User: The target is the copper chaperone PCu(A)C from Thermomonas: MKSILLCLSFFLLAACAQQDHQRIGNLVVSVPWSRETPPTASVAAGFVTIQNKGDRDDQLLRIESASAKRVELHEMRHDNGVMRMRQRVDGVPIPAGQTVVLKPGADHAMFIEPVRHAVAGEQLQATLVFRDAGRLPVAFKVRGMAEQGEGGHGHH

The starting nanobody, numbered sequentially like the target, is: QVQLVESGGGLVQAGGTLKLSCAASGSEYYPFGEAWYRQAPGKQRELVASIFFGFDIGYADSVKGRFTISKDNAENTLYLRMNSLKPEDTAVYYCKALYFKNLEFRDYWGQGTQVTVSS

A model of the two together, with the target as the first chain:
Amino acid sequence: MKSILLCLSFFLLAACAQQDHQRIGNLVVSVPWSRETPPTASVAAGFVTIQNKGDRDDQLLRIESASAKRVELHEMRHDNGVMRMRQRVDGVPIPAGQTVVLKPGADHAMFIEPVRHAVAGEQLQATLVFRDAGRLPVAFKVRGMAEQGEGGHGHH
Amino acid sequence: QVQLVESGGGLVQAGGTLKLSCAASGSEYYPFGEAWYRQAPGKQRELVASIFFGFDIGYADSVKGRFTISKDNAENTLYLRMNSLKPEDTAVYYCKALYFKNLEFRDYWGQGTQVTVSS
């Protein structure tokens, strides 16, 4: 009986290392994430994956957040050799049986004029608003900047 | 009023190296997209390298492996290190910054700096 309690403690520690997806209706939503920004940044990006396990189309209409003036959905386009972002004013379709990915270099969220720039280890609280599935509160986890920093940590 | 000032251009022999700088001033905001473009005589301006969101880096195929884009956030300065230069790299190089301020997306361009690569 004493060994069972120790195994339970190990299991709880392992469970804390696992990340769970959220569900709303037939949608499975990954843990959303963002990237840290410099203190003077006026926007922050948001990324998430949405799987529609249902047999009916849905749509991500918008993202709402009290931590920003507004959140916009955008896509990346090439326009005459120049990369530009374009707002998806009608939101992002989530077709039946499909997985939709908001990721760097593709469709993404933009937190416009956040009350605070994105700081690594913090979260951006938001609500995903789906046409049919409803409203899903989420937290975008802010990741540290990916860069030359692995070699720049100064360890020798 | 954001100003972008390129520097570091010049004449270099083929196989040489140059480092371009683009210093930004006149804005309280940090750009979320930055890029180097170039325009050779009689050609359209083309994207050379870009950084979006501080981490999403892209290169034109013609410069991949030879050029490196980077940003010094403390100095708000964008760089382009150009190694193994070829005569076909001869062009005016422009930096571009994309800001979001006052509910608008704004593009800012530098004046350009000439890079000439001789045989």

Advisor: All structures and binding effects here are predictions rather than measurements, and may be mistaken.

User: If the nanobody acquires S50->G, G54->R and F55->L, which way does binding move?

Advisor: Probably nowhere, so the start remains the working design. R54 gains a hydrogen bond to the target's E36 backbone and contact with P38 and M145, while L55 gives up target W33, F47 and P104. G50 makes no stable contact. Gains and losses may cancel.

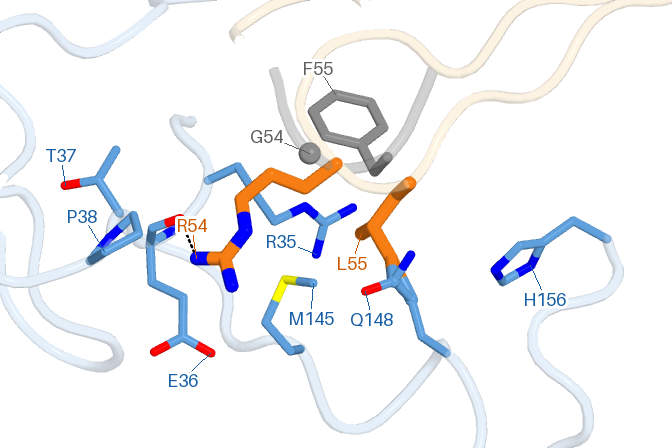
F55->L and G54->R near target R35, E36 and M145, with old side chains gray, new ones orange and target residues blue. In every panel, a dashed line is a polar contact in that particular model; the text counts only contacts that most of the models share.

User: What would you expect Y30->S, F53->E and F100->T to do to binding?

Advisor: Probably weaken it. The original rings cover target P38, the A45/H108/M110 patch and V43/I112, respectively. The variant cannot be placed reliably, but polar replacements plausibly suit these largely nonpolar surfaces poorly.

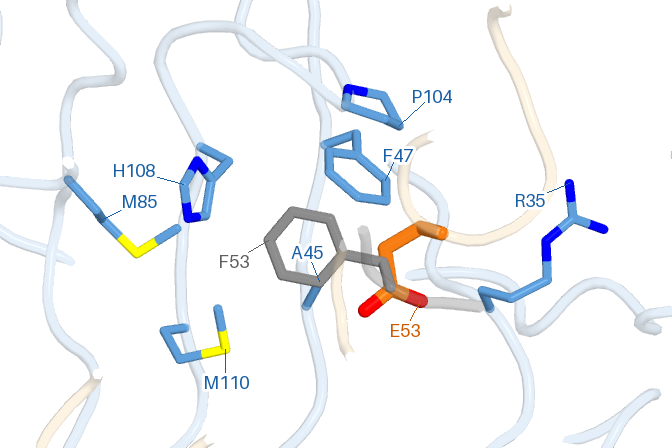
F53->E near target A45, H108 and M110.

User: Compared with the working design, does the Y30->I, D107->Y version bind better?

Advisor: No, predicted binding declines. The mutations remove a ring from target P38 and the charge that pairs with target R84. Either loss could matter, and the new contacts are uncertain.

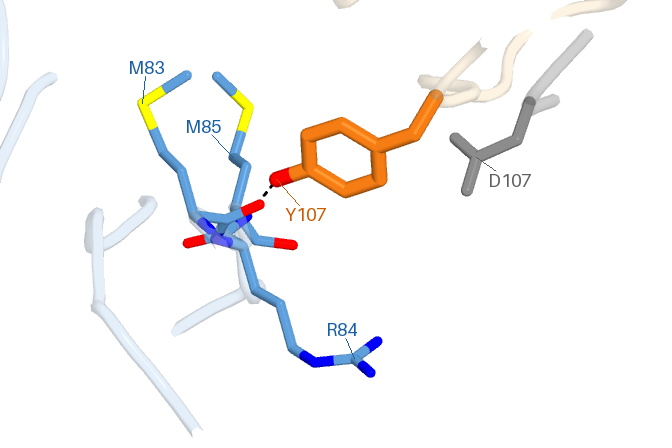
D107->Y near target M83, R84 and M85.

User: Does the F55->G, F100->G variant show enhanced affinity?

Advisor: No, predicted affinity is diminished. Glycine has no side chain to replace F55 against target W33, R35, F47 and P104, or F100 against target V43 and I112. Lost packing is a likely cause, though no dependable structure emerges.

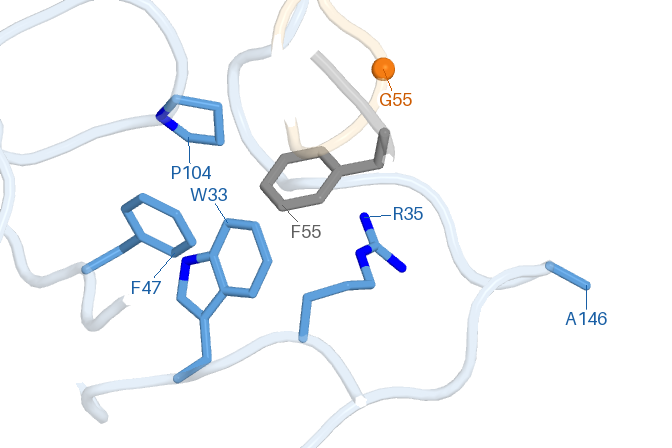
F55->G near target W33, R35, F47 and P104.

User: Suppose the working design takes F52->D and F53->T. Where does binding go?

Advisor: Downward, most likely. F52 rests on target M76, and F53 on target A45, H108 and M110. How the variant sits is unclear, but burying small polar groups against methionines is probably unfavorable.

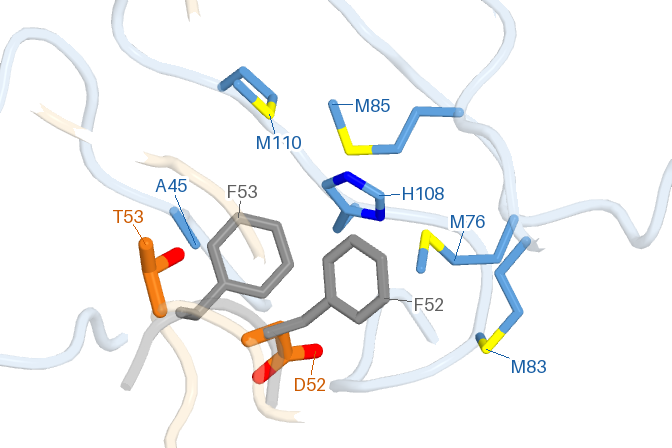
F52->D and F53->T, overlaid on the working design's pose, near target M76, H108 and M110.

User: What effect, if any, do you expect from D56->Y, G58->E and F100->Y?

Advisor: Probably much stronger binding, and this becomes the working design. Y100 retains the backbone hydrogen bond to target S42 and contact with V43 and I112, adding E113 contact and a hydrogen bond to R70. Y56 trades a hydrogen bond to target G105 for packing along P104 and G105, while E58 only grazes target M83. The added hydroxyl and ring may both help, but their contributions cannot be separated.

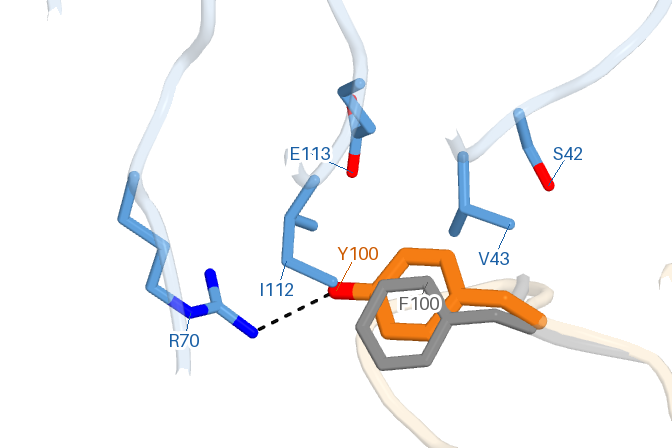
F100->Y near target S42, V43, R70, I112 and E113.

User: Does adding G33->F and K101->S improve on that design?

Advisor: Yes, predicted binding improves, and both mutations carry forward. Where glycine had no stable contact, F33 lies against target M76 and M83, plausibly filling a hydrophobic gap. Position 101 has no steady partner before or after. The binder also shifts, with F52 taking over target F47 and H108 from F53.

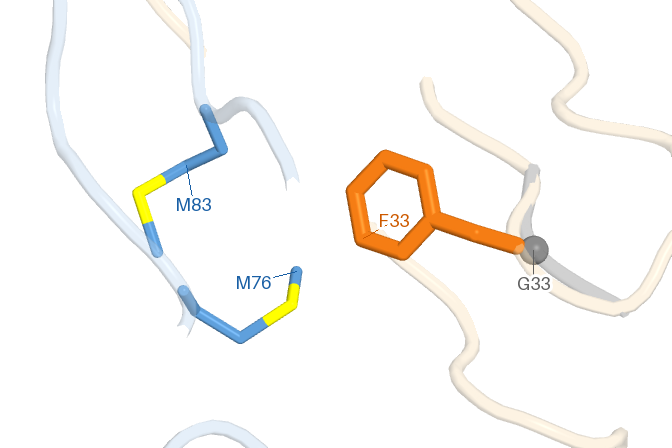
G33->F near target M76 and M83.

User: Is affinity enhanced with Y29->G, F55->A and Y56->F?

Advisor: No, it is predicted to be comparable, so the working design stays. G29 loses target S42, and A55 keeps only target R35. In a shifted pose, F56 covers target W33, R35, F47 and P104, perhaps standing in for the missing ring.

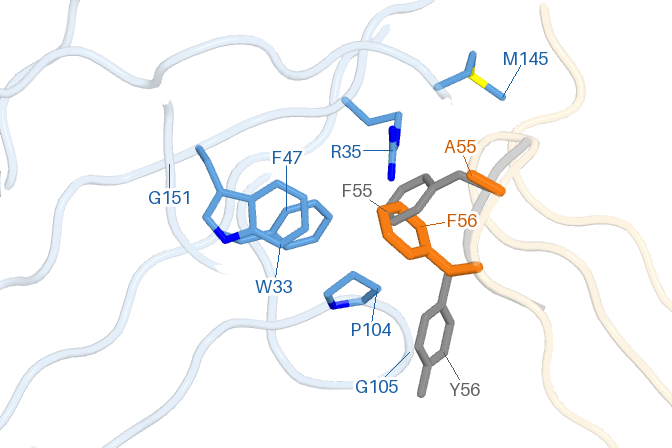
F55->A and Y56->F near target W33, R35, F47 and P104.

User: Which direction would binding take with Y29->W, F53->M and I57->L?

Advisor: Most likely down. F53 fits against target T37, V43, A44, A45 and M110, whereas methionine reaches only the alanines, suggesting that a broad ring fills this site better. W29 also loses target S42, and L57 has no lasting contact.

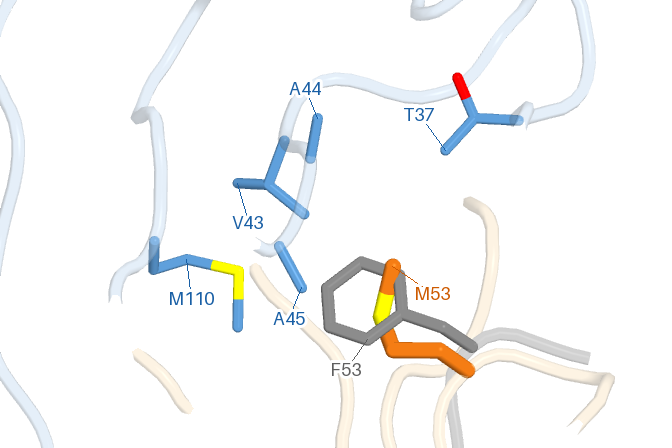
F53->M near target T37, V43, A44, A45 and M110.

User: What should Y29->L, F53->L and F55->V do to binding strength?

Advisor: Probably weaken it greatly. L53 contacts only target A45 and F47, V55 only R35 and M145, and L29 nothing consistently. The binder shifts, and its Y100 loses the hydrogen bond to target S42. Hydrophobicity without the matching shape appears insufficient.

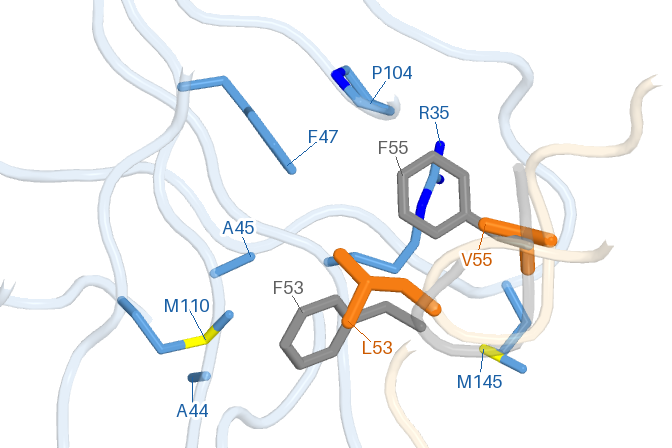
F53->L and F55->V near target R35, A45, F47 and M145.

User: Does the Y29->G, F55->A, L103->G version bind better than the working design?

Advisor: No, predicted binding is on a par, and nothing carries forward. A55 exchanges the ring's contacts for target M145, G29 leaves target S42, and position 103 only brushes the target either way. F55 thus seems dispensable even without a mutation at 56.

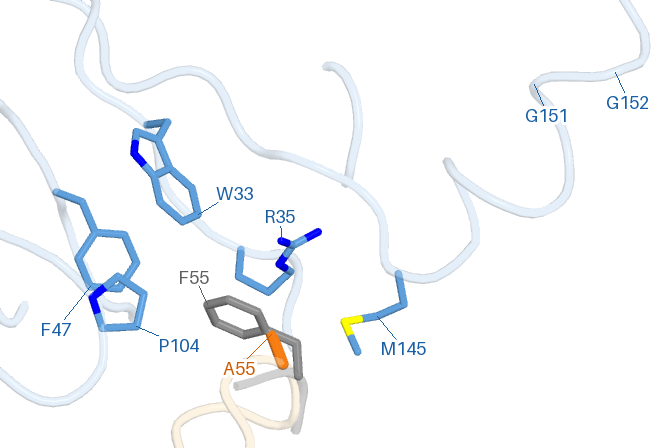
F55->A near target W33, R35, F47 and M145.

User: Does the Y30->L, Y56->Q, Y100->L variant have higher affinity?

Advisor: No, computed affinity is far lower. L30 still meets target P38, but Q56 loses target G105. L100 keeps target V43 and I112 while losing the hydrogen bonds that Y100 now makes to S42 and E113, and the pose shifts. The tyrosines' combination of ring and polar group may be what is missed.

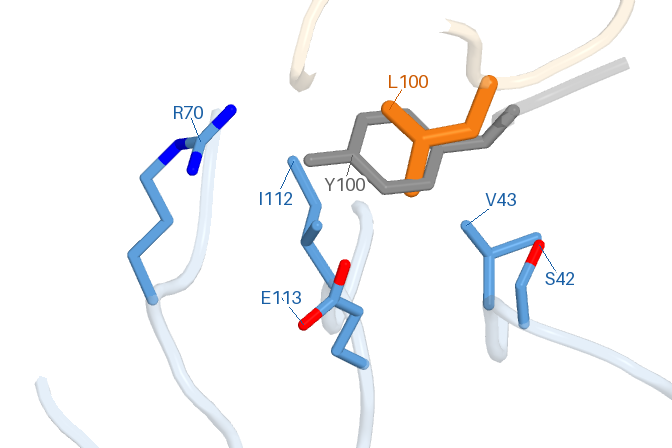
Y100->L near target S42, V43, I112 and E113.

User: If the working design acquires F55->W, Y56->S and Y59->R, how does binding move?

Advisor: Downward, most likely. W55 contacts only target R35, S56 keeps target P104 but loses G105, and R59 drops a faint contact with target H156. Since position 55 tolerates alanine, losing the ring at 56 is a reasonable suspect, though tryptophan's bulk could also hurt.

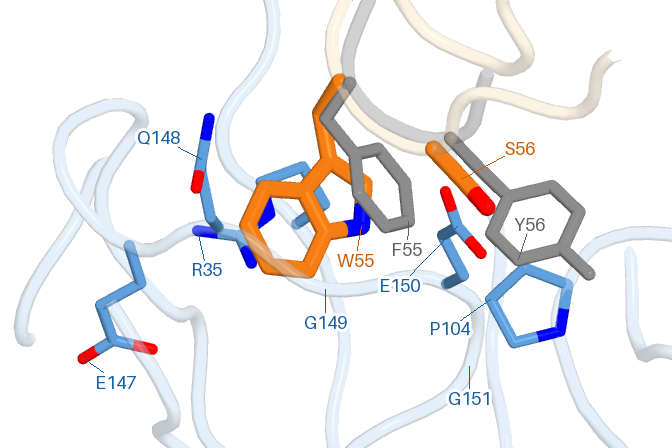
F55->W and Y56->S near target R35 and P104.

User: What do you expect from pairing F53->M with F55->W?

Advisor: Probably much weaker binding. W55 retains the phenylalanine's partners and adds target M145, but M53 again loses target T37, V43 and M110. That points toward position 53, although the contacts do not explain why the drop is so large.

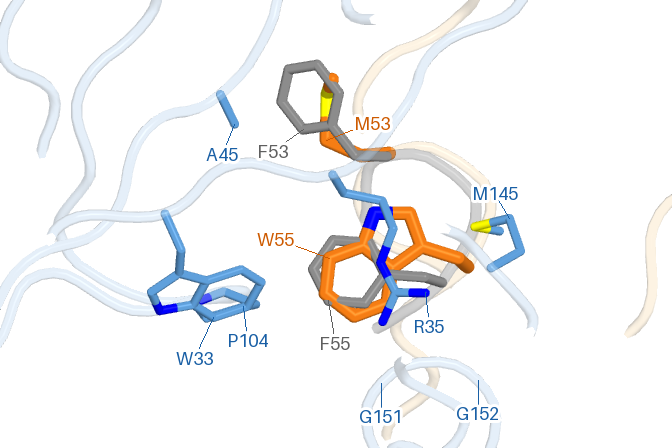
F53->M and F55->W near target W33, R35, A45 and M145.

User: Against the working design, is binding improved by E28->I, E34->M and F55->A?

Advisor: No, modelled binding is about level, so the working design stands. Position 28 skims target T40 either way, and 34 has no steady partner. A55 holds only target R35, again suggesting that this ring's many contacts add little.

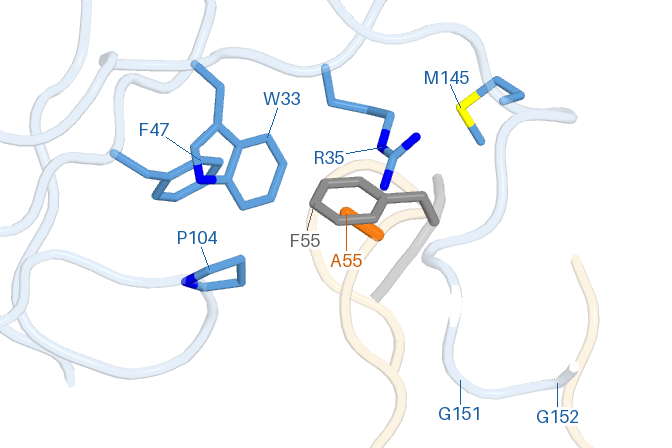
F55->A near target W33, R35, F47 and P104.

User: Does the E28->I, Y29->G, L98->M variant show enhanced affinity?

Advisor: Yes, predicted affinity is enhanced, and all three mutations are kept. M98 reaches target M83 and R84, where leucine made no stable contact. I28 and G29 do not engage the target, but binder Y30 gains target V43. Both E28->I and Y29->G also appear in neutral variants, so methionine's flexible reach is the likeliest explanation, though it is never tested alone.

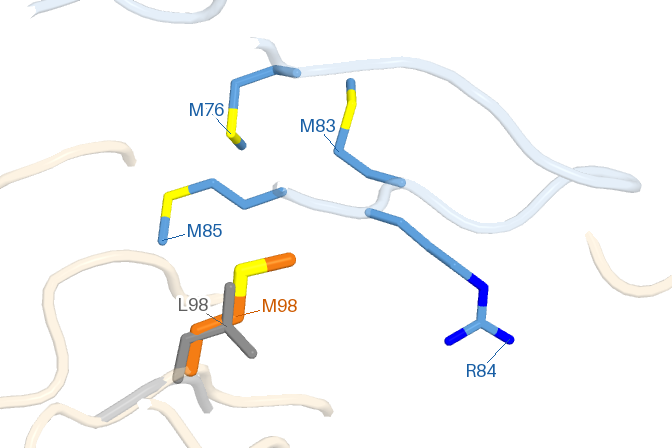
L98->M near target M76, M83, R84 and M85.

User: Which design is best overall?

Advisor: This last variant, predicted to bind far better than the start: QVQLVESGGGLVQAGGTLKLSCAASGSIGYPFFEAWYRQAPGKQRELVASIFFGFYIEYADSVKGRFTISKDNAENTLYLRMNSLKPEDTAVYYCKAMYYSNLEFRDYWGQGTQVTVSS

It carries E28->I, Y29->G, G33->F, D56->Y, G58->E, L98->M, F100->Y and K101->S.

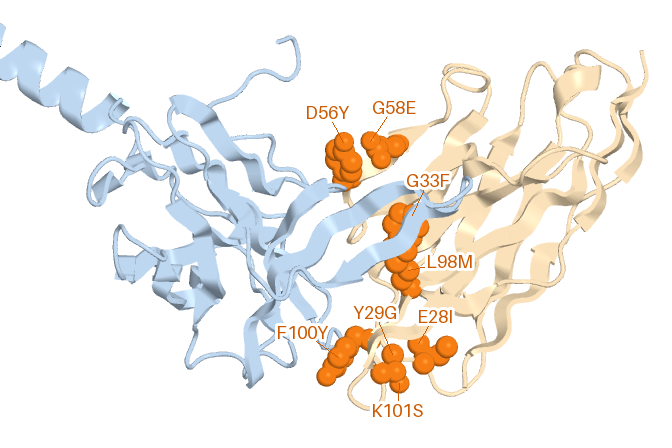
The final complex, with the target pale blue, the binder pale orange and side chains differing from the start as orange spheres.

User: What does this target want from a binder?

Advisor: The predictions favor a broad aromatic face over the target's methionine-rich strands. Binder F32 and F105 cover target V43, M85 and M110, F52 spans target F47, M76 and H108, and F53 fits around target V43, A44 and A45. Hydrophobic side chains that reach target M83, as F33 and M98 do, appear to extend this face usefully.

At the target's loops, the predictions favor tyrosines: binder Y56 against P104 and G105, and binder Y100 hydrogen bonding to S42 and E113. Binder positions 29, 55 and 103 tolerate small residues.

Mutations to avoid are those that remove the rings at 53, 56 or 100, even for another hydrophobic side chain at 53 or 100. Every such variant is predicted to bind worse, though each also carries other mutations.